# Mutational analysis of a minibinder against PasA

The target was the PasA protein from Gammaproteobacteria.

Target sequence: MSSARGLANHHLYLARLVLDAWGRECEAQQVSAATLSEAFGPACHAHLGRAYGWFLLAVAGAEPLPLEPPSRAADLPPRPAGKAVPGEIREFERLEREGWLAQMLAWAPQRPGQGSAARARQPGNLARPAPSVDGPDTFRGWARDLDSLFQRMGDSLDEY

Starting binder sequence: MLTERQKRIAAEQVELHKSVLRVLTDPERKKALFEVFKAELAQYGPAFDEAIKEIEEEYERSI

Folding the sequences together gives this model.
């Protein structure tokens, strides 16, 4: 099994591969934008979310690794007795409440009869529903933001 | 031994990957992503060979 950082970077890479394919299909104009978004959006979102979750574990120093990554900092395994929460985790909690990370985590695919339950906790009327014109650029932005976060926090962890 | 939760999550990833393969129109990109999706599933070990077969069947159906 790979390290938590390795798994995080792997899922970011997978998200980028899917995004590149999505962008190419948009340019080809053989499949409608709505159909492409329906197929590619959930796949991109899943990989970005798993990338973030594995990175949370890497920063938290959790061992042994759980079977699946957490979705949010609040889902991290309990800390060993006497261990303080790393400052990086507190920053992740802040980003999860507002900004690009909050938006990424709040994204949900629209499905008839089921989409209203997915991530409905976010302000649905304030945040526009995932529109049929949601294209790859939104997810590319999140992938860039994740990459920057991973580099910034990874540099802090690798000062040796 | 993988838990039933792990198997469900892997199955969800398989269905997401199949949806992507189904809509791709470029044969070379379809093949490239197919190979990458297989490699990802292989990380779970031989217990997911059935999931790999599902991806293979979708790819064959789509060409």
């Amino acid at each position: 099994m790979s390290s938590a950082r390795g798994l995080a970077n792997h899922h970011l890479y997978l998200a980028r591969l899917v995004l590149d394919a999505w962008g190419r299909e948009c340019e080809a104009q053989q499949v409608s934008a709505a159909t492409l978004s329906e197929a590619f959006g959930p796949a991109c979102h899943a990989h970005l979310g798993r990338a973030y979750g594995w990175f949370l574990l890497a920063v938290a120093g959790a061992e042994p690794l759980p079977l699946e990554p957490p979705s949010r900092a609040a889902d991290l395994p309990p800390r060993p007795a006497g261990k303080a929460v790393p400052g990086e985790i507190r920053e992740f909690e802040r980003l999860e409440r507002e900004g690009w990370l909050a938006q990424m985590l709040a994204w949900a695919p629209q499905r008839p009869g089921q989409g209203s339950a997915a991530r409905a906790r976010q302000p649905g009327n304030l945040a526009r529903p995932a529109p049929s014109v949601d294209g790859p650029d939104t997810f590319r932005g999140w992938a860039r933001d994740l990459d920057s976060l991973f580099q910034r926090m990874g540099d802090s962890l690798d000062e040796y | 031994m993988l838990t039933e939760r792990q198997k469900r999550i892997a199955a969800e990833q398989v269905e997401l990957h199949k949806s992507v393969l189904r809509v791709l129109t470029d044969p070379e990109r379809k093949k490239a992503l197919f190979e990458v999706f297989k490699a990802e599933l292989a990380q779970y070990g031989p217990a997911f060979d059935e999931a790999i077969k599902e991806i293979e069947e979708e790819y064959e159906r789509s060409i």

All structures and effects on binding described here were computed, and none was measured experimentally.

## 1. Glutamate 40

Mutating binder glutamate 40 to glutamine, in helix 2, was predicted to impair binding. Both side chains lay against target Leu14, but binder Ser19 lost its contact with target Ala39. The negative charge may have mattered, although the local contacts did not show why.

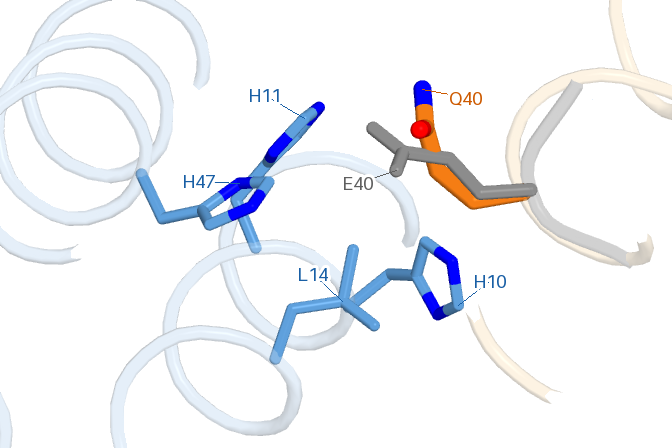
Glutamate 40 to glutamine, with the old side chain in gray, the new one in orange, and target His10, His11, Leu14 and His47 in blue. Each close-up shows one of several predicted models, with close polar atoms joined by dashes; the description keeps to bonds found in a majority of the models.

## 2. Histidine 17 and threonine 25

Changing histidine 17 to serine in helix 1 and threonine 25 to leucine in the interhelical loop left predicted binding about the same. Leu25 kept the backbone hydrogen bond to target Glu25 but lost threonine's side-chain bonds to Glu25 and Gln30. New contacts, including Leu25 against target Val31, may have compensated. The starting design remained the current lead.

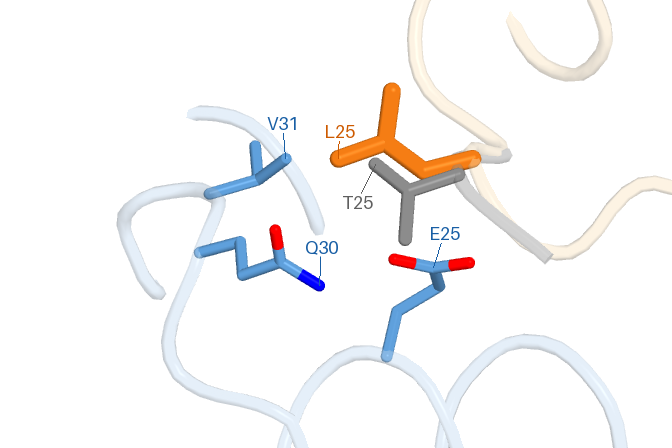
Threonine 25 to leucine, with target Glu25, Gln30 and Val31.

## 3. Histidine 17 and leucine 33

Histidine 17 to phenylalanine, combined with leucine 33 to alanine, made the design far less likely to bind, by the model. No reliable complex emerged. Alanine may have removed helix 2 packing against target Leu17, or phenylalanine may have fitted poorly where histidine had only grazed target His47.

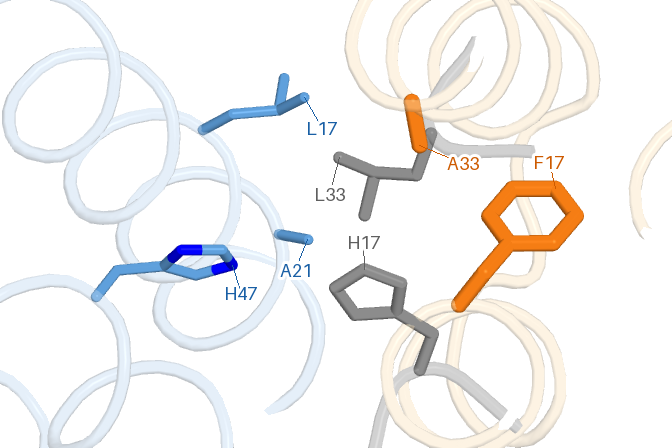
Leucine 33 to alanine and histidine 17 to phenylalanine, with target Leu17, Ala21 and His47.

## 4. Leucine 16

In helix 1, leucine 16 to asparagine was predicted to be tolerated, though it was not retained. The polar side chain met target Pro42 and Ala43 as leucine had, suggesting that this site did not require a hydrophobic residue.

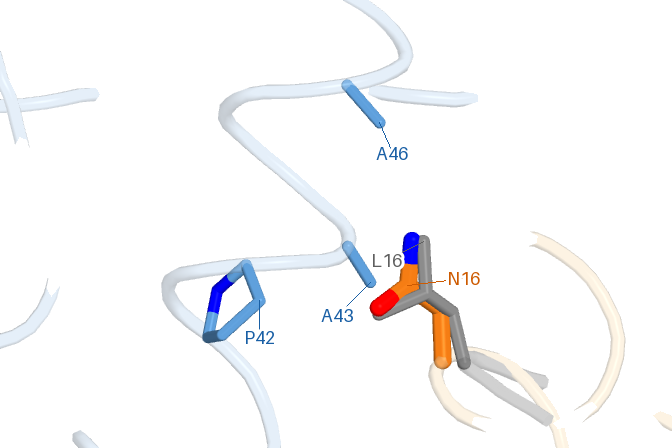
Leucine 16 to asparagine, beside target Pro42, Ala43 and Ala46.

## 5. Valine 23

The mutation of valine 23 to isoleucine was predicted to be severely damaging. From the end of helix 1, valine had nestled against target Leu36, Ala39 and Phe40. The mutant could not be placed with confidence, perhaps because this hydrophobic site could not accommodate a larger β-branched side chain.

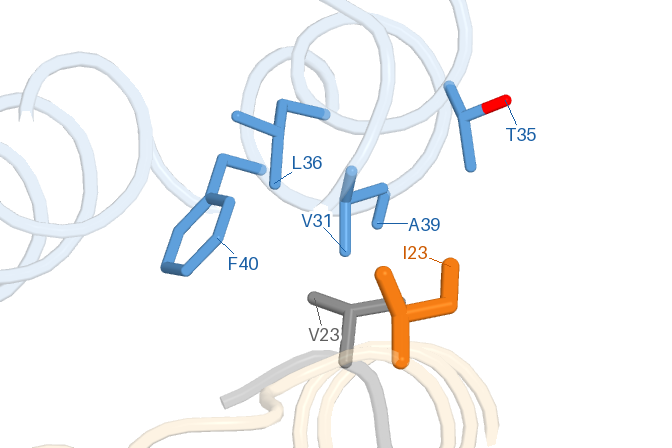
Valine 23 to isoleucine, among target Leu36, Ala39 and Phe40.

## 6. Threonine 3 and glutamine 6

Near the binder's N-terminus, threonine 3 to aspartate and glutamine 6 to histidine together had little effect on predicted binding. Position 3 made no lasting contact in either form, and His6 took over glutamine's packing against target Leu67. Neither mutation was kept.

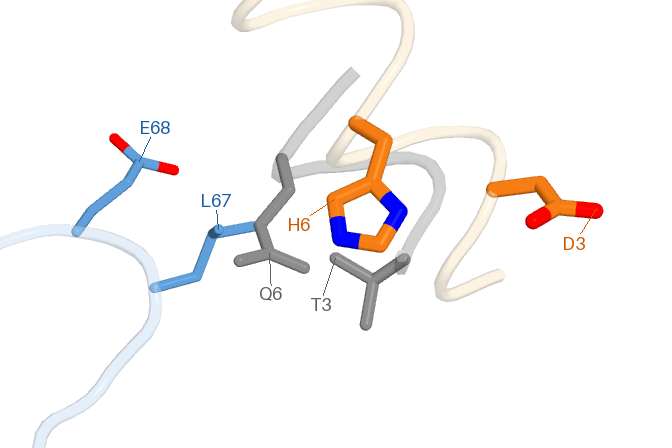
Glutamine 6 to histidine and threonine 3 to aspartate, with target Leu67 and Glu68.

## 7. Glutamine 13 and threonine 25

Pairing glutamine 13 to tyrosine with threonine 25 to tryptophan was predicted to impair binding greatly, and left the binder's placement uncertain. Gln13 had only brushed target Arg50, whereas Thr25 had hydrogen-bonded to target Glu25 and Gln30. Either aromatic group may have been too bulky, but their effects could not be separated.

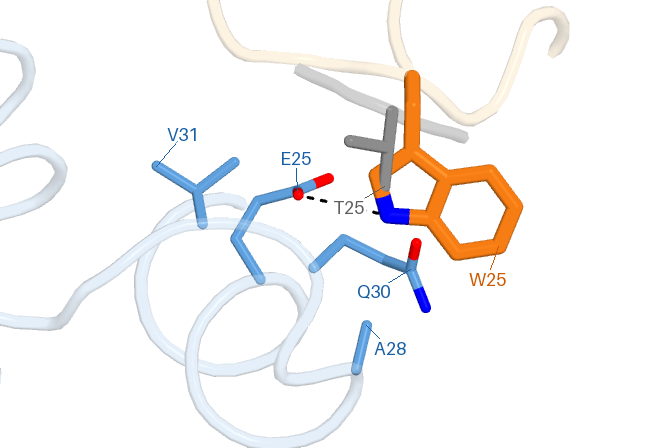
Threonine 25 to tryptophan, near target Glu25, Ala28, Gln30 and Val31.

## 8. Leucine 24 and glutamate 40

With leucine 24 to phenylalanine and glutamate 40 to asparagine, the model found binding far less likely and gave no dependable arrangement of the chains. Phenylalanine may have crowded the loop against target Glu25 and Phe40, where leucine had rested. Asparagine also removed the charge at position 40, as glutamine had in trial 1.

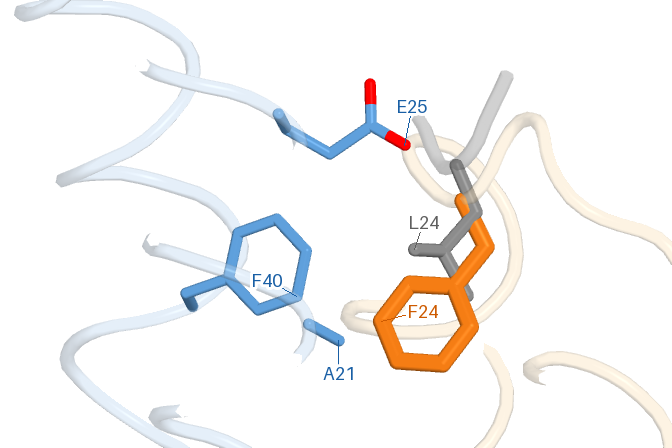
Leucine 24 to phenylalanine, with target Ala21, Glu25 and Phe40.

## 9. Arginine 5 and leucine 24

Arginine 5 to glutamine, together with leucine 24 to valine, was predicted to be advantageous, and this design became the current lead. Val24 stayed against target Phe40 but no longer reached Glu25. Binder Gln5 and Ile9 gained contact with target Leu67, while binder Tyr44 lost its hydrogen bond to target Arg50. A smaller loop residue may have seated helix 1 better, although neither mutation was tested alone.

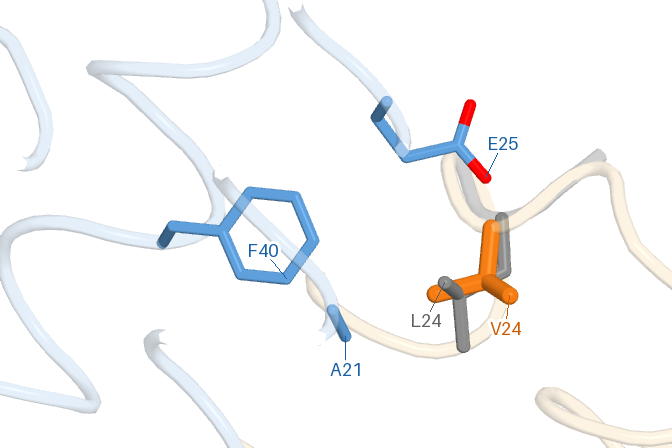
Leucine 24 to valine, with target Ala21, Glu25 and Phe40.

## 10. Serine 19 and valine 36

Serine 19 to alanine and valine 36 to alanine were jointly predicted to improve binding, and both were carried forward. Ala19 preserved the contact with target Ala39, while Ala36 only skimmed target Leu17, where valine had packed. Binder Asp26 gained a backbone hydrogen bond to target Glu25, and binder Arg29 and Leu33 reached target Asp20 and Val18, respectively. Alanine's helical preference, or a closer approach of helix 2, could explain the gain.

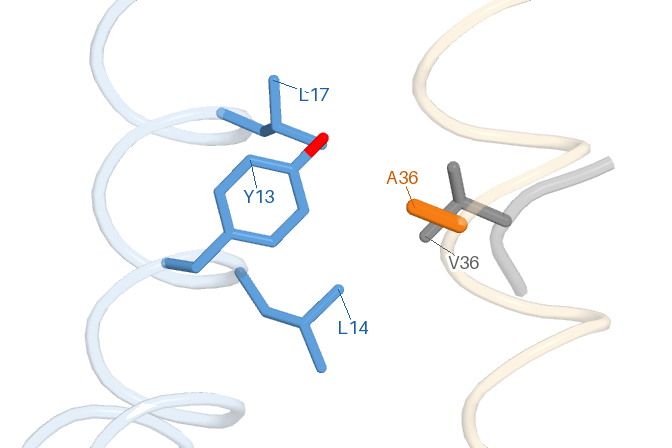
Valine 36 to alanine, opposite target Tyr13, Leu14 and Leu17.

## 11. Glutamine 5 and arginine 29

By the model, glutamine 5 to isoleucine with arginine 29 to alanine made binding less likely than for the current lead. Gln5 had no persistent contact in that design, and isoleucine scarcely reached target Leu67. Arg29, however, had packed along target Asp20, Ala21 and Arg24 and formed a salt bridge with Asp20. Losing these interactions probably outweighed any relief of repulsion from Arg24.

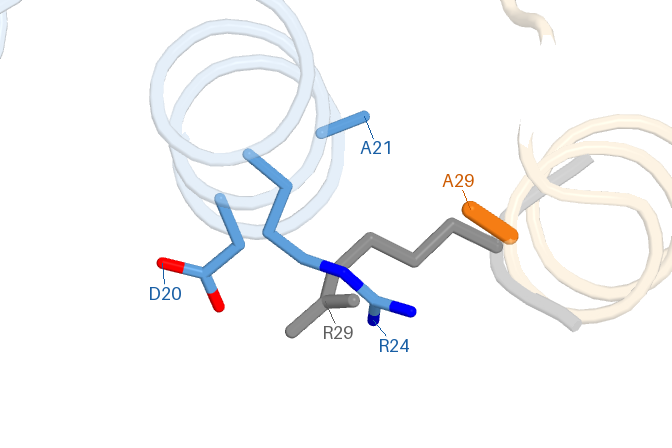
Arginine 29 to alanine, with target Asp20, Ala21 and Arg24.

## 12. Arginine 8 and tyrosine 44

The combination of arginine 8 to leucine and tyrosine 44 to glutamate was predicted to be damaging. Neither residue at position 8 engaged the target steadily. In helix 2, Glu44 lost tyrosine's hydrogen bond to target Arg50 and its packing against Leu67, and binder Gln43 no longer bonded to target His10. Despite a charge complementary to Arg50, glutamate apparently lacked the necessary reach and nonpolar surface.

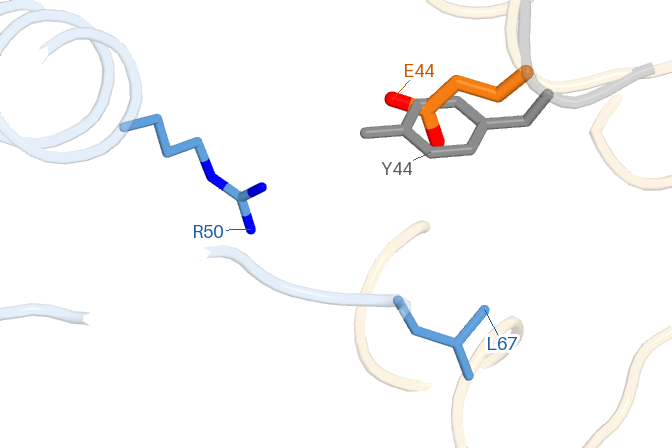
Tyrosine 44 to glutamate, with target Arg50 and Leu67.

## 13. Arginine 8

On its own, arginine 8 to lysine was predicted to be neutral. This helix 1 position kept its positive charge and still had no regular partner on the target. The current lead was unchanged.

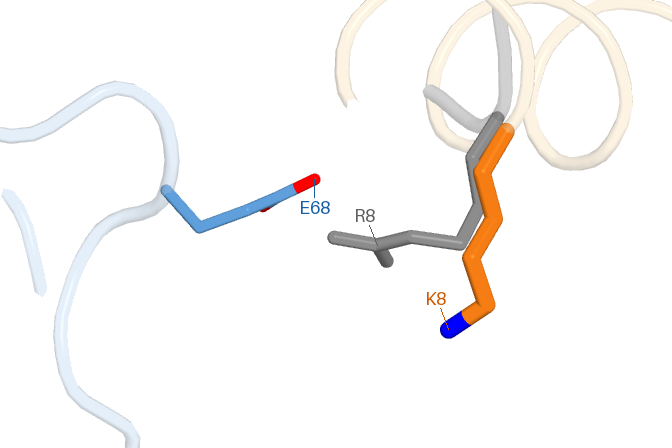
Arginine 8 to lysine, with target Glu68.

## 14. Threonine 25 and aspartate 26

Mutating threonine 25 to histidine and aspartate 26 to arginine was predicted to impair binding severely. His25 kept hydrogen bonds to target Glu25 but lost contact with Gln30. Arg26 gave up both the salt bridge to target Arg24 and the backbone bond to Glu25. Reversing the loop's charge beside an arginine was a plausible cause, though histidine may have contributed.

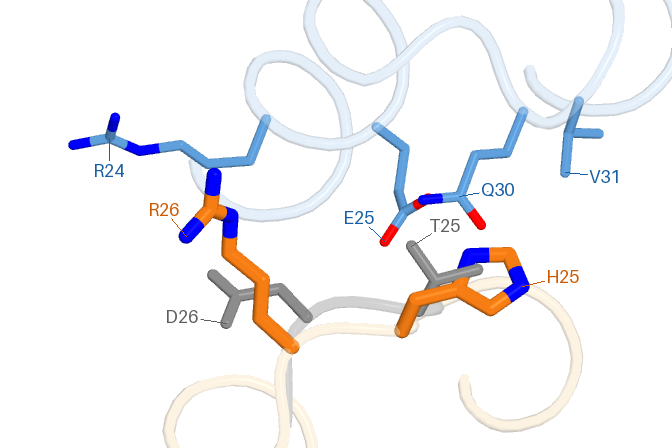
Threonine 25 to histidine and aspartate 26 to arginine, with target Arg24, Glu25 and Gln30.

## 15. Valine 23 and aspartate 26

Valine 23 to methionine and aspartate 26 to glutamate were predicted to be tolerated together, but were not adopted. Met23 touched target Thr35 instead of Leu36 while retaining Ala39 and Phe40; its flexible, unbranched chain may have adapted where isoleucine could not. Glu26 preserved the salt bridge to target Arg24, although binder Thr25 lost contact with target Gln30 and binder Arg29 lost its salt bridge to target Asp20.

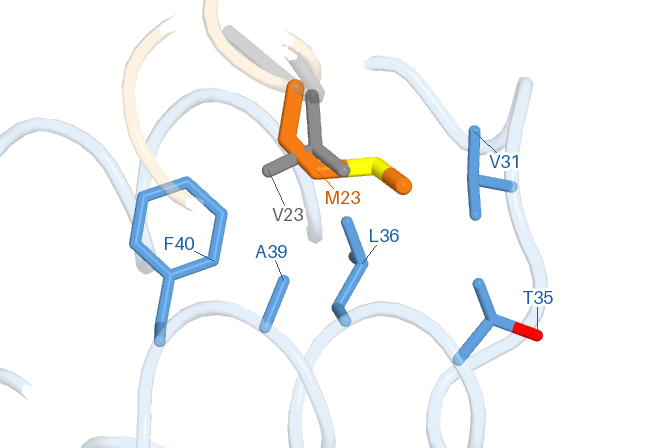
Valine 23 to methionine, among target Thr35, Leu36, Ala39 and Phe40.

## 16. Alanine 32

Alanine 32 to arginine made the design more likely to bind, by the model, and was retained. Alanine had made only glancing contact with target Leu17, whereas arginine extended from helix 2 to form a salt bridge with target Asp20. As this was the only mutation, the new charge pair was the likeliest explanation.

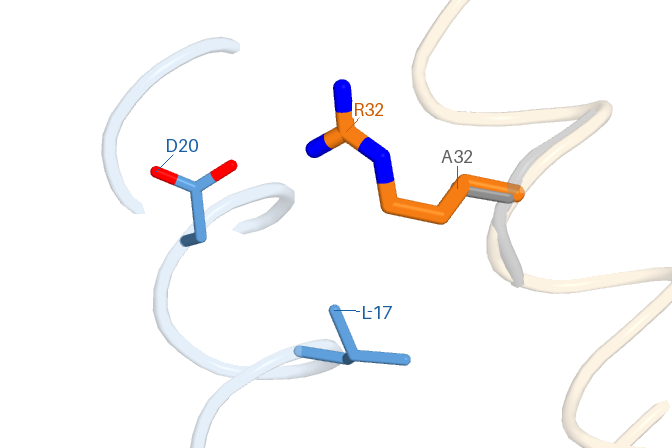
Alanine 32 to arginine, with target Leu17 and Asp20.

## What the predictions favored

The best design combined the mutations of trials 9, 10 and 16. It had a confidently modelled interface and was predicted to be far more likely to bind than the starting design.

Final binder sequence: MLTEQQKRIAAEQVELHKAVLRVVTDPERKKRLFEAFKAELAQYGPAFDEAIKEIEEEYERSI

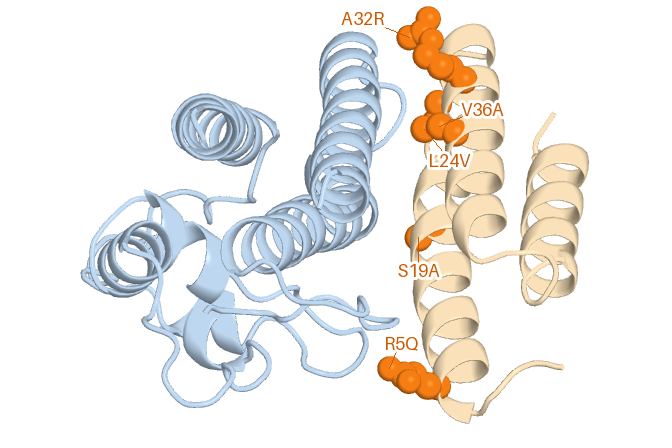
The final complex, with the target in pale blue, the binder in pale orange and side chains that differ from the start as orange spheres.

The predictions favored compact hydrophobic residues at binder positions 20, 23 and 24 around target Phe40, although flexible methionine was also accepted at 23. Binder Leu33 and Phe37 covered the nonpolar patch at target Leu17 and Val18, and alanines at 19 and 36 were favored as a pair.

Around this core, the preferred binder complemented the target's charges, with arginines at 29 and 32 facing target Asp20 and an acidic residue at 26 beside target Arg24. It also kept Thr25 bonded to target Glu25 and Gln30, Glu40 against target His11 and Leu14, and Tyr44 spanning target Arg50 and Leu67. Binder positions 3, 6, 8 and 16 were more permissive.

The clearest substitutions to avoid were isoleucine at 23 and glutamine at 40. Paired mutations also argued, less directly, against aromatic bulk at 13, 17, 24 or 25, arginine at 26, alanine at 29 or 33, and glutamate at 44.